Target, adenosylcobinamide kinase from Bacillales: MIKTPSLIFISGGVRSGKSSFAERKAVEIANELGGQLNYLATGVPSDPEMRLRINKHKQDRVAGKYCWETIEQSNQIEKIADRLNGQDIILLDCVTTLLNNELFFSEQEWTEPFLNSVSDRIITGIKCIKNRAKTLIVVSNEVLYEPLDGNTIVFTYGRILGKIHQLLVKEADQAFLVEAGVPIVMKGVIR

Starting nanobody, numbered sequentially along the chain: QVQLQESGGGLVQAGGSLRLSCAASGNTIAGFFVGWYRQAPGKEREFVAGILDRKTEYADSVKGRFTISRDNAKNTVYLQMNSLKPEDTAVYYCAAIDLVESIEYWGQGTQVTVSS

Folding the sequences together gives this model.
Amino acid sequence: MIKTPSLIFISGGVRSGKSSFAERKAVEIANELGGQLNYLATGVPSDPEMRLRINKHKQDRVAGKYCWETIEQSNQIEKIADRLNGQDIILLDCVTTLLNNELFFSEQEWTEPFLNSVSDRIITGIKCIKNRAKTLIVVSNEVLYEPLDGNTIVFTYGRILGKIHQLLVKEADQAFLVEAGVPIVMKGVIR
Amino acid sequence: QVQLQESGGGLVQAGGSLRLSCAASGNTIAGFFVGWYRQAPGKEREFVAGILDRKTEYADSVKGRFTISRDNAKNTVYLQMNSLKPEDTAVYYCAAIDLVESIEYWGQGTQVTVSS
């Protein structure tokens, strides 16, 4: 018996190929099981990398390759849930951009209650989308940099992102780490 | 990608002021965390001041004397250093961190020497 994964989590560093792998995974599901491909872009409208990916999807549609719809939602992602149904395949790109947007959505001090509310909103929003979609694929960045001495802002950001990643792996049916273009299974069974 | 160039260092007497600049090229750093760090001979590098969007942070040893600011139109971050002390003598480094992509960029440093 083959079960369609409800949530797939994909992480990797800069230029790891994680976004390309995530797109291929979404297309595989659509080709094998049907469904409408949706690119959920969490970048702000001026984000040049997001614009390039959106333009590629438009070109692919014109060329008759893949019919990606685009949903632009930079924060409060639960708001898209009402427009979804069990035939939607959602590629959320990406969690680190979403976290940045949620942290600066309001002018709040980074208290523990505030930080917890941000992580809870992101996880709850992902669960809402997961429950309405055929499959939700979530992309995030791994933090791979030299330790910096003593600054609270960078440390706090990394801690909250790490918490979100742990919760996403717990919720996911499959999890992958992409390194140098090679996906590594961290959770679940490869079919 | 992003290149950082510090400037504004030099020799100054105690009680004096200097303004350091960290000019970025190659891409905007407007959305990045930007920090100033310093390292005196024989000591570990230490955090001095940082800015992310509207949020600033200072090491206790410089609070009230140093001010970090940014000019996004010039793609530049500044460190205004007032009431300088001999213990502020160090090489000052600018770092810009793209927290979304997890990429760090570092300048080559600028020497600040505070004479008594």

All structures and effects on binding described here were computed, not measured.

## Variant 1: F33L

Binding with F33L was predicted to worsen sharply. In CDR1, Phe33 had rested against the target's Asn151, Ile153 and Val154. Leucine kept the two hydrophobic partners but lost Asn151, and the binder's Glu57 and Leu99 also lost packing nearby. The broad aromatic ring probably filled this patch better.

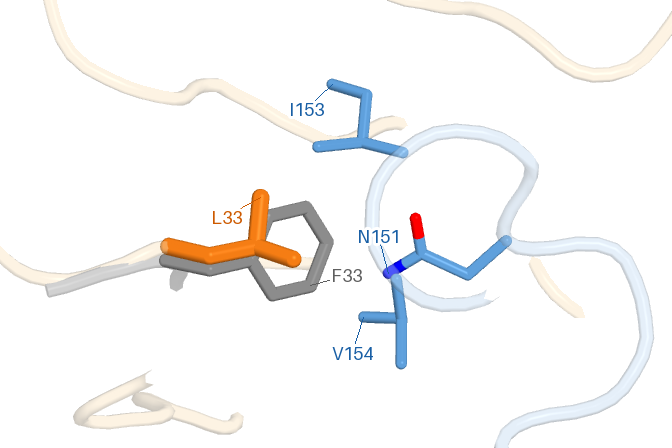
F33L beside the target's Asn151, Ile153 and Val154, with the old side chain gray, the new one orange and target residues blue. Throughout, dashed lines are the polar contacts of just the one model drawn; the text follows the consensus of the predictions, so the two can differ.

## Variant 2: I97P

Carrying I97P, the modelled complex appeared far less stable than with the working design. Ile97 in CDR3 had only grazed the target's Val154, yet the variant could not be placed reliably. Proline restricts the backbone and removes an amide hydrogen, so it may have distorted the loop's base.

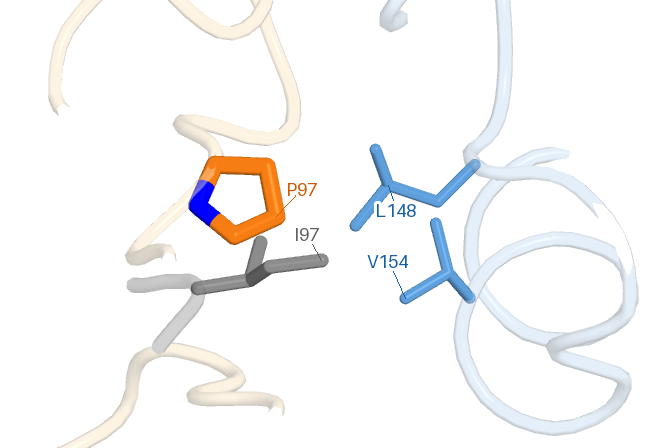
I97P with the target's Leu148 and Val154.

## Variant 3: E57F, E101M, I103Y

Compared with the working design, the binder carrying E57F, E101M and I103Y showed a large loss of predicted affinity. Glu57 in CDR2 had hydrogen-bonded to the target's Thr152 and to the backbone of Thr152 and Ile153, which phenylalanine cannot do. Both CDR3 residues had lain near the target's Val14. With no trustworthy pose, the blame could not be divided.

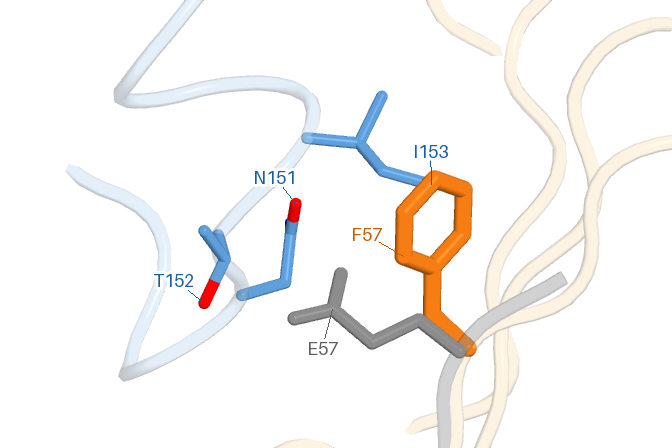
E57F, overlaid on the earlier pose, with the target's Asn151, Thr152 and Ile153.

## Variant 4: E57Y, S102Y, I103D

For the E57Y, S102Y and I103D variant, predicted affinity fell steeply, and no dependable pose emerged. The mutations removed Glu57's carboxylate, replaced a serine bonded to the backbone of the target's Glu142, and put a charge where isoleucine had met the target's Val14. Any of these could have mattered.

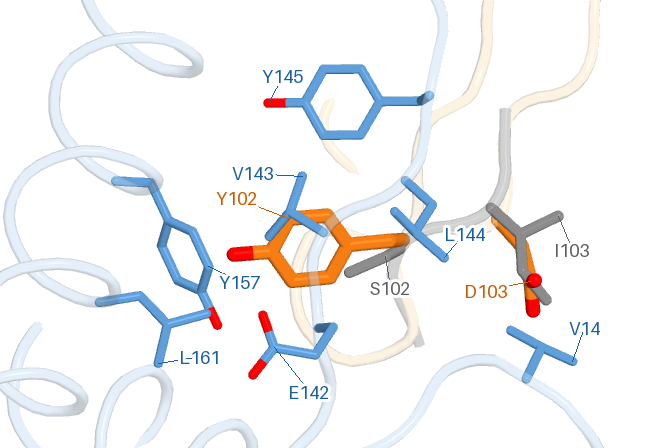
S102Y and I103D, overlaid on the earlier pose, with target residues including Val14, Glu142 and Tyr145.

## Variant 5: K55I

With K55I, computed binding stayed about where it was. Lys55 in CDR2 had formed a salt bridge with the target's Glu109 and leaned on Trp110. Isoleucine gave up the bridge, kept Trp110 and added Ile153, so hydrophobic packing seemed a fair exchange for the charge. The starting sequence remained the working design.

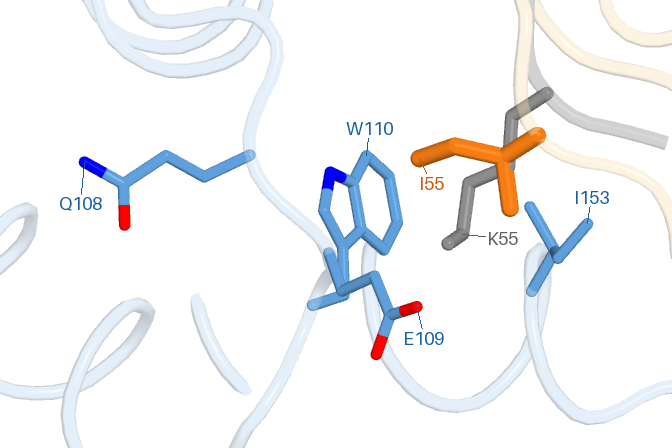
K55I with the target's Glu109, Trp110 and Ile153.

## Variant 6: R54Y, E101R

Predicted binding with R54Y and E101R improved. In CDR2, Tyr54 traded a salt bridge with the target's Glu107 for packing on Phe104 and a hydrogen bond to the Gln108 backbone, while still touching Glu107. In CDR3, where glutamate had made little contact, Arg101 packed against the target's Val14 and formed a salt bridge with Glu49. Either could have helped, and both entered the working design.

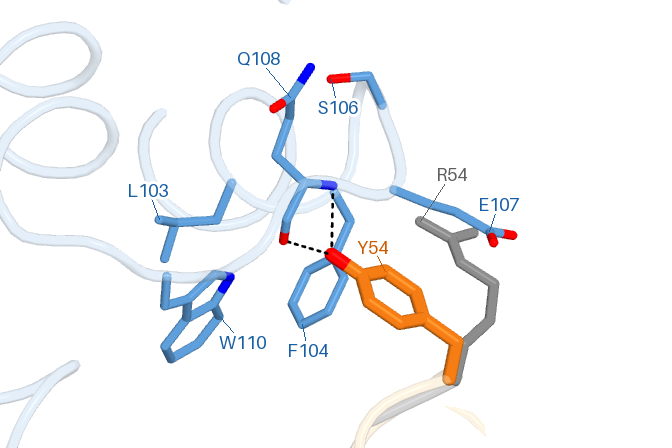
R54Y with the target's Phe104, Glu107 and Gln108.

## Variant 7: I97R, V100L

Carrying I97R and V100L, the modelled complex looked less stable. Arg97 packed more closely on the target's Val154. However, Val100 had nestled against the target's Thr96, Thr97 and Asn100, and leucine retained only Thr96 while losing the backbone hydrogen bond to it. The longer side chain may have fitted poorly, though it was not tested alone.

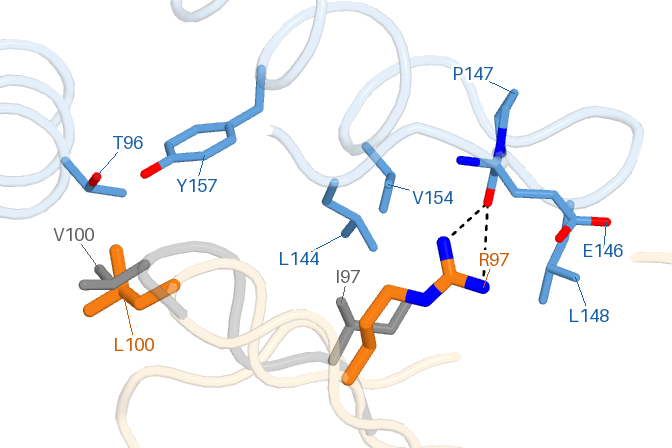
V100L and I97R with target residues including Thr96, Val154 and Tyr157.

## Variant 8: F33T, Y54R, K55R

Against the working design, the binder carrying F33T, Y54R and K55R lost predicted affinity. Thr33 scarcely reached the target's Ile153 and Val154. Arg54 only brushed the target's Glu107, without the tyrosine's Phe104 and Gln108 contacts, and Arg55 kept Trp110 but lost Ile153. Packing thinned at all three positions.

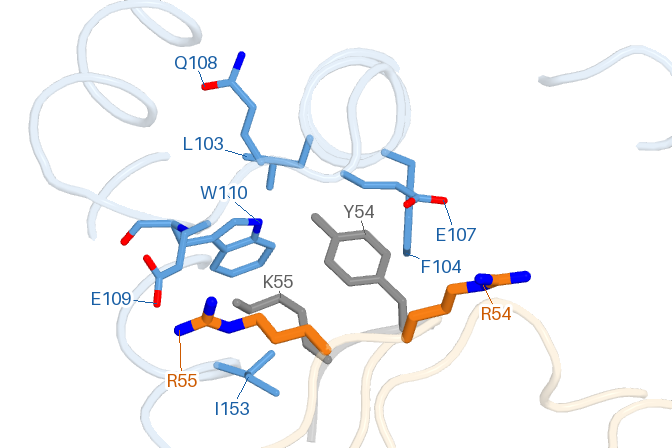
K55R and Y54R with the target's Phe104, Glu107, Trp110 and Ile153.

## Variant 9: F33L, D53I, R101S

For F33L, D53I and R101S together, predicted affinity fell. Leu33 again missed the target's Asn151, while Ile53 in CDR2 touched Phe104 as aspartate had. Ser101 lost the salt bridge to the target's Glu49, two CDR3 hydrogen bonds disappeared, and the binder's Glu104 came close to the target's like-charged Glu146. F33L, already costly alone, probably contributed.

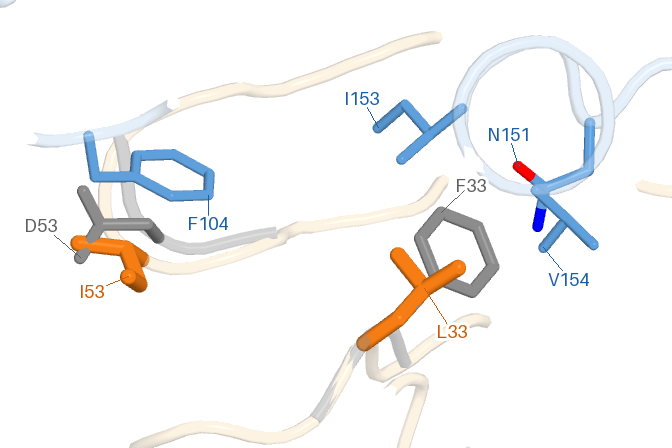
F33L and D53I with the target's Phe104, Asn151, Ile153 and Val154.

## Variant 10: R101T

With R101T, computed binding went down. Threonine still met the target's Val14 but no longer reached Glu49, and the binder's Ser102 swapped its hydrogen bond to Glu142 for packing on Val143. This single mutation suggested that position 101 benefits from a side chain long enough to engage the acidic surface.

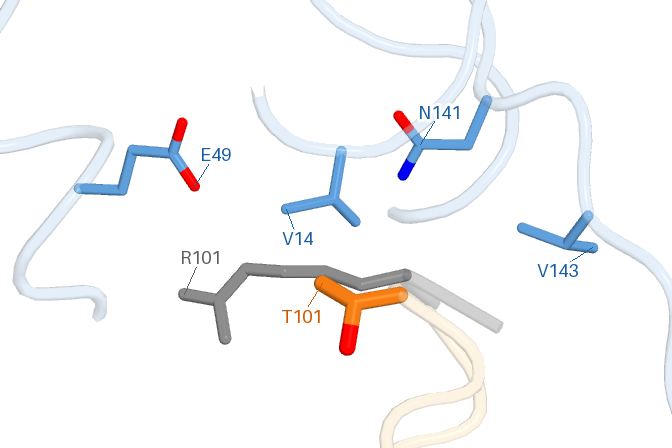
R101T with the target's Val14, Glu49 and Val143.

## Variant 11: Y54L, K55M, L99I

Binding with Y54L, K55M and L99I was predicted to worsen. Met55 preserved contact with the target's Trp110 and Ile153, and Ile99 in CDR3 with Val154 and Tyr157. Leu54, however, lost the target's Phe104 and the Gln108 hydrogen bond, making the missing tyrosine the likeliest cause.

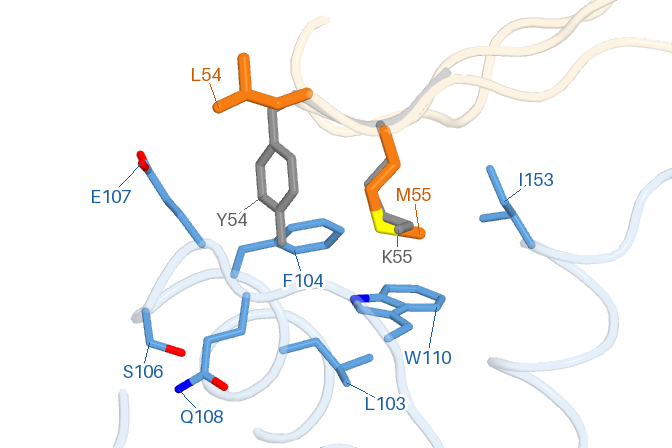
Y54L and K55M with the target's Phe104, Gln108, Trp110 and Ile153.

## Variant 12: D53R

Carrying D53R, the modelled complex appeared more stable, and this became the working design. The contacts did not explain the gain: both side chains packed on the target's Phe104, and the binder's Arg101 even lost some packing on Glu49. A positive charge might better complement the target's acidic loop around Glu107 and Glu109, but no new salt bridge appeared.

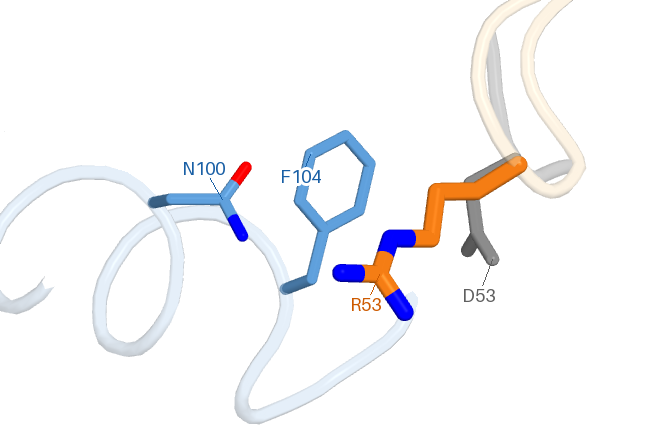
D53R with the target's Asn100 and Phe104.

## Variant 13: K55L, V100P, S102G

The binder carrying K55L, V100P and S102G gained predicted affinity over the working design. Leu55 lay against the target's Phe104 and Trp110, releasing Ile153. Pro100 kept all of valine's contacts, including backbone hydrogen bonds to the target's Thr96 and Asn141. Gly102 surrendered serine's bond to the target's Glu142 and most of its packing, while the binder's Leu99 gained a backbone hydrogen bond to Tyr145.

Proline's rigidity and glycine's freedom may have settled CDR3 into a better shape, although no mutation could be credited individually. All three were carried forward.

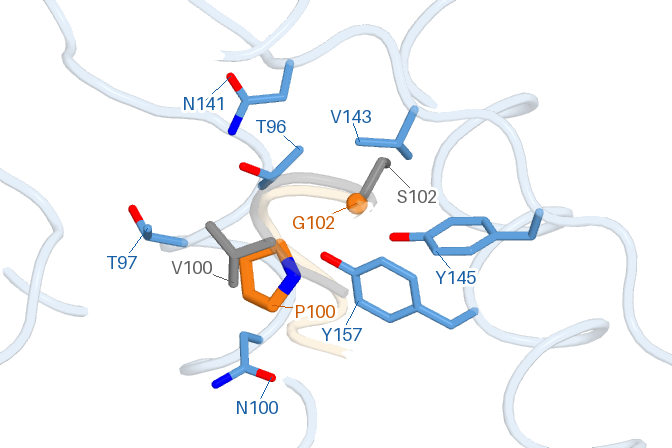
V100P and S102G with target residues including Thr96, Asn100, Asn141 and Tyr145.

## Variant 14: F33L, R53F, L55N

For the F33L, R53F and L55N variant, predicted affinity dropped sharply. Phe53 added contacts with the target's Asn100 and Leu103, but Leu33 once more lost Asn151 and the polar Asn55 lost Phe104. The binder's Leu52 also left Phe104, and its Tyr54 left Gln108, suggesting that CDR2 had loosened.

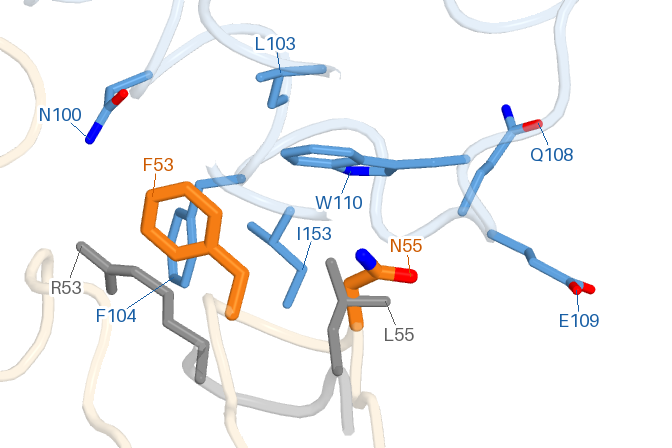
L55N and R53F with the target's Asn100, Leu103, Phe104 and Trp110.

## Variant 15: R53H, L55I, E57Y

With R53H, L55I and E57Y, computed binding went down substantially. His53 and Ile55 preserved their predecessors' contacts. Tyr57 packed on the target's Gly150, Thr152 and Ile153 but made none of glutamate's hydrogen bonds. Every aromatic replacement of Glu57 had now accompanied a large loss, implicating those bonds, though always alongside other mutations.

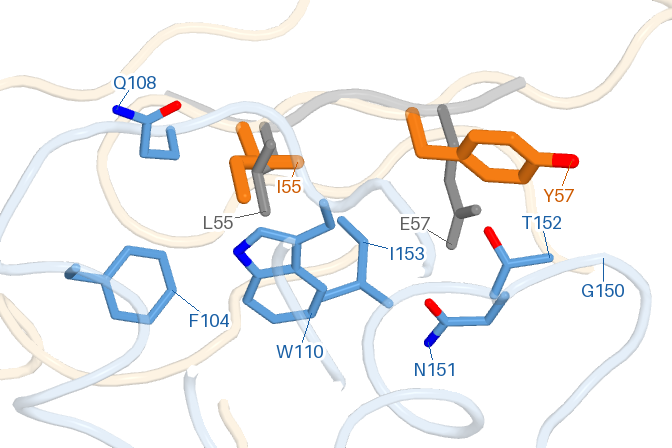
E57Y and L55I with the target's Phe104, Trp110, Thr152 and Ile153.

## Variant 16: R101Y

Predicted binding with R101Y held roughly steady, and arginine was retained. By this stage Arg101 formed salt bridges with the target's Asp47 and Glu49. Tyrosine instead hydrogen-bonded to Asp47 and packed on Val14, Glu49 and Thr97. Reach and a polar tip apparently sufficed without a positive charge.

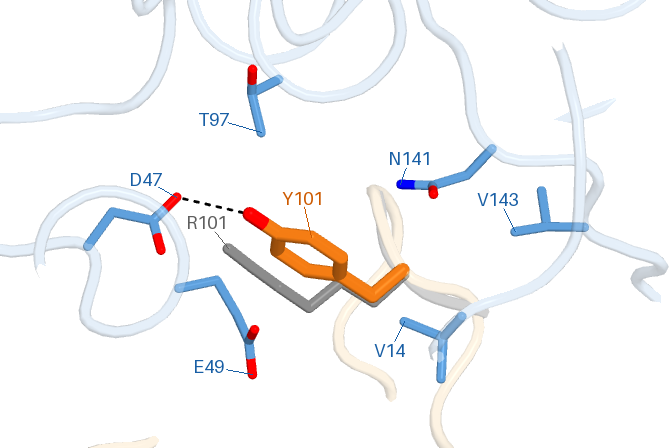
R101Y with the target's Val14, Asp47, Glu49 and Thr97.

## Variant 17: L52D, Y54L, I97L

Carrying L52D, Y54L and I97L, the modelled complex appeared less stable. In CDR2, Asp52 placed a charge beside a hydrophobic patch and lost the target's Trp110 and Ile153, while Leu54 lost Phe104 and Gln108. Leu97 packed better on the target's Tyr145 and Val154, but seemingly could not compensate.

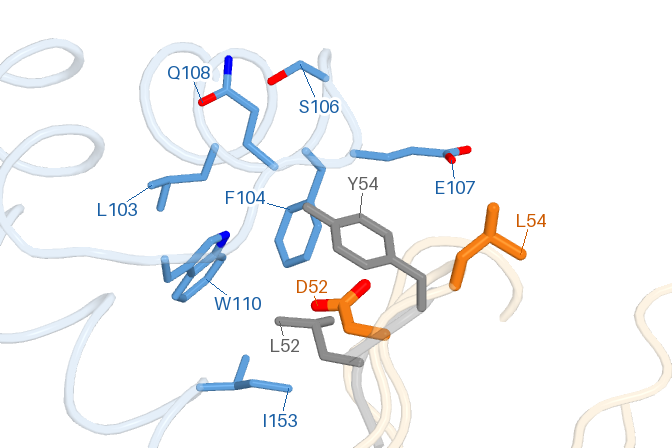
Y54L and L52D with the target's Phe104, Gln108, Trp110 and Ile153.

## What the predictions favor

The best design was variant 13, carrying D53R, R54Y, K55L, V100P, E101R and S102G. It had a confidently modelled interface and far better predicted binding than the start.

Final sequence: QVQLQESGGGLVQAGGSLRLSCAASGNTIAGFFVGWYRQAPGKEREFVAGILRYLTEYADSVKGRFTISRDNAKNTVYLQMNSLKPEDTAVYYCAAIDLPRGIEYWGQGTQVTVSS

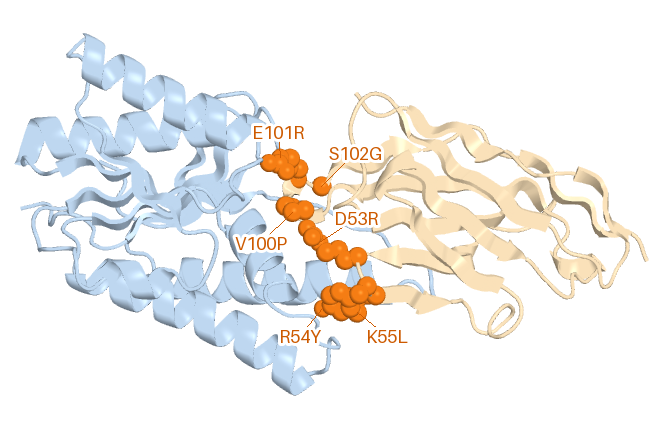
The final complex, with the target pale blue, the binder pale orange and the mutated side chains as orange spheres.

The predictions favored broad coverage of the target's hydrophobic surface. The binder's Phe33 covered Asn151, Ile153 and Val154, with framework Tyr37, Arg45 and Phe47 against the adjoining loop. Around the target's Phe104 and Trp110, the preferred CDR2 had leucine at 52, arginine at 53, tyrosine at 54 and a side chain with nonpolar length at 55. Glu57 supplied hydrogen bonds to the target's Thr152 and Ile153.

In CDR3, they favored Leu99 against the target's Tyr145, Val154 and Tyr157, and a compact residue at 100 beside Thr96, best as proline combined with Gly102. Position 101 suited a long, polar-tipped arginine or tyrosine reaching the target's Asp47 and Glu49.

The clearest things to avoid, each unfavorable alone in the predictions, were leucine at 33, proline at 97 and the short threonine at 101. Aromatics at 57, aspartate at 52 and giving up Tyr54 also looked costly, although those changes were only seen in combinations.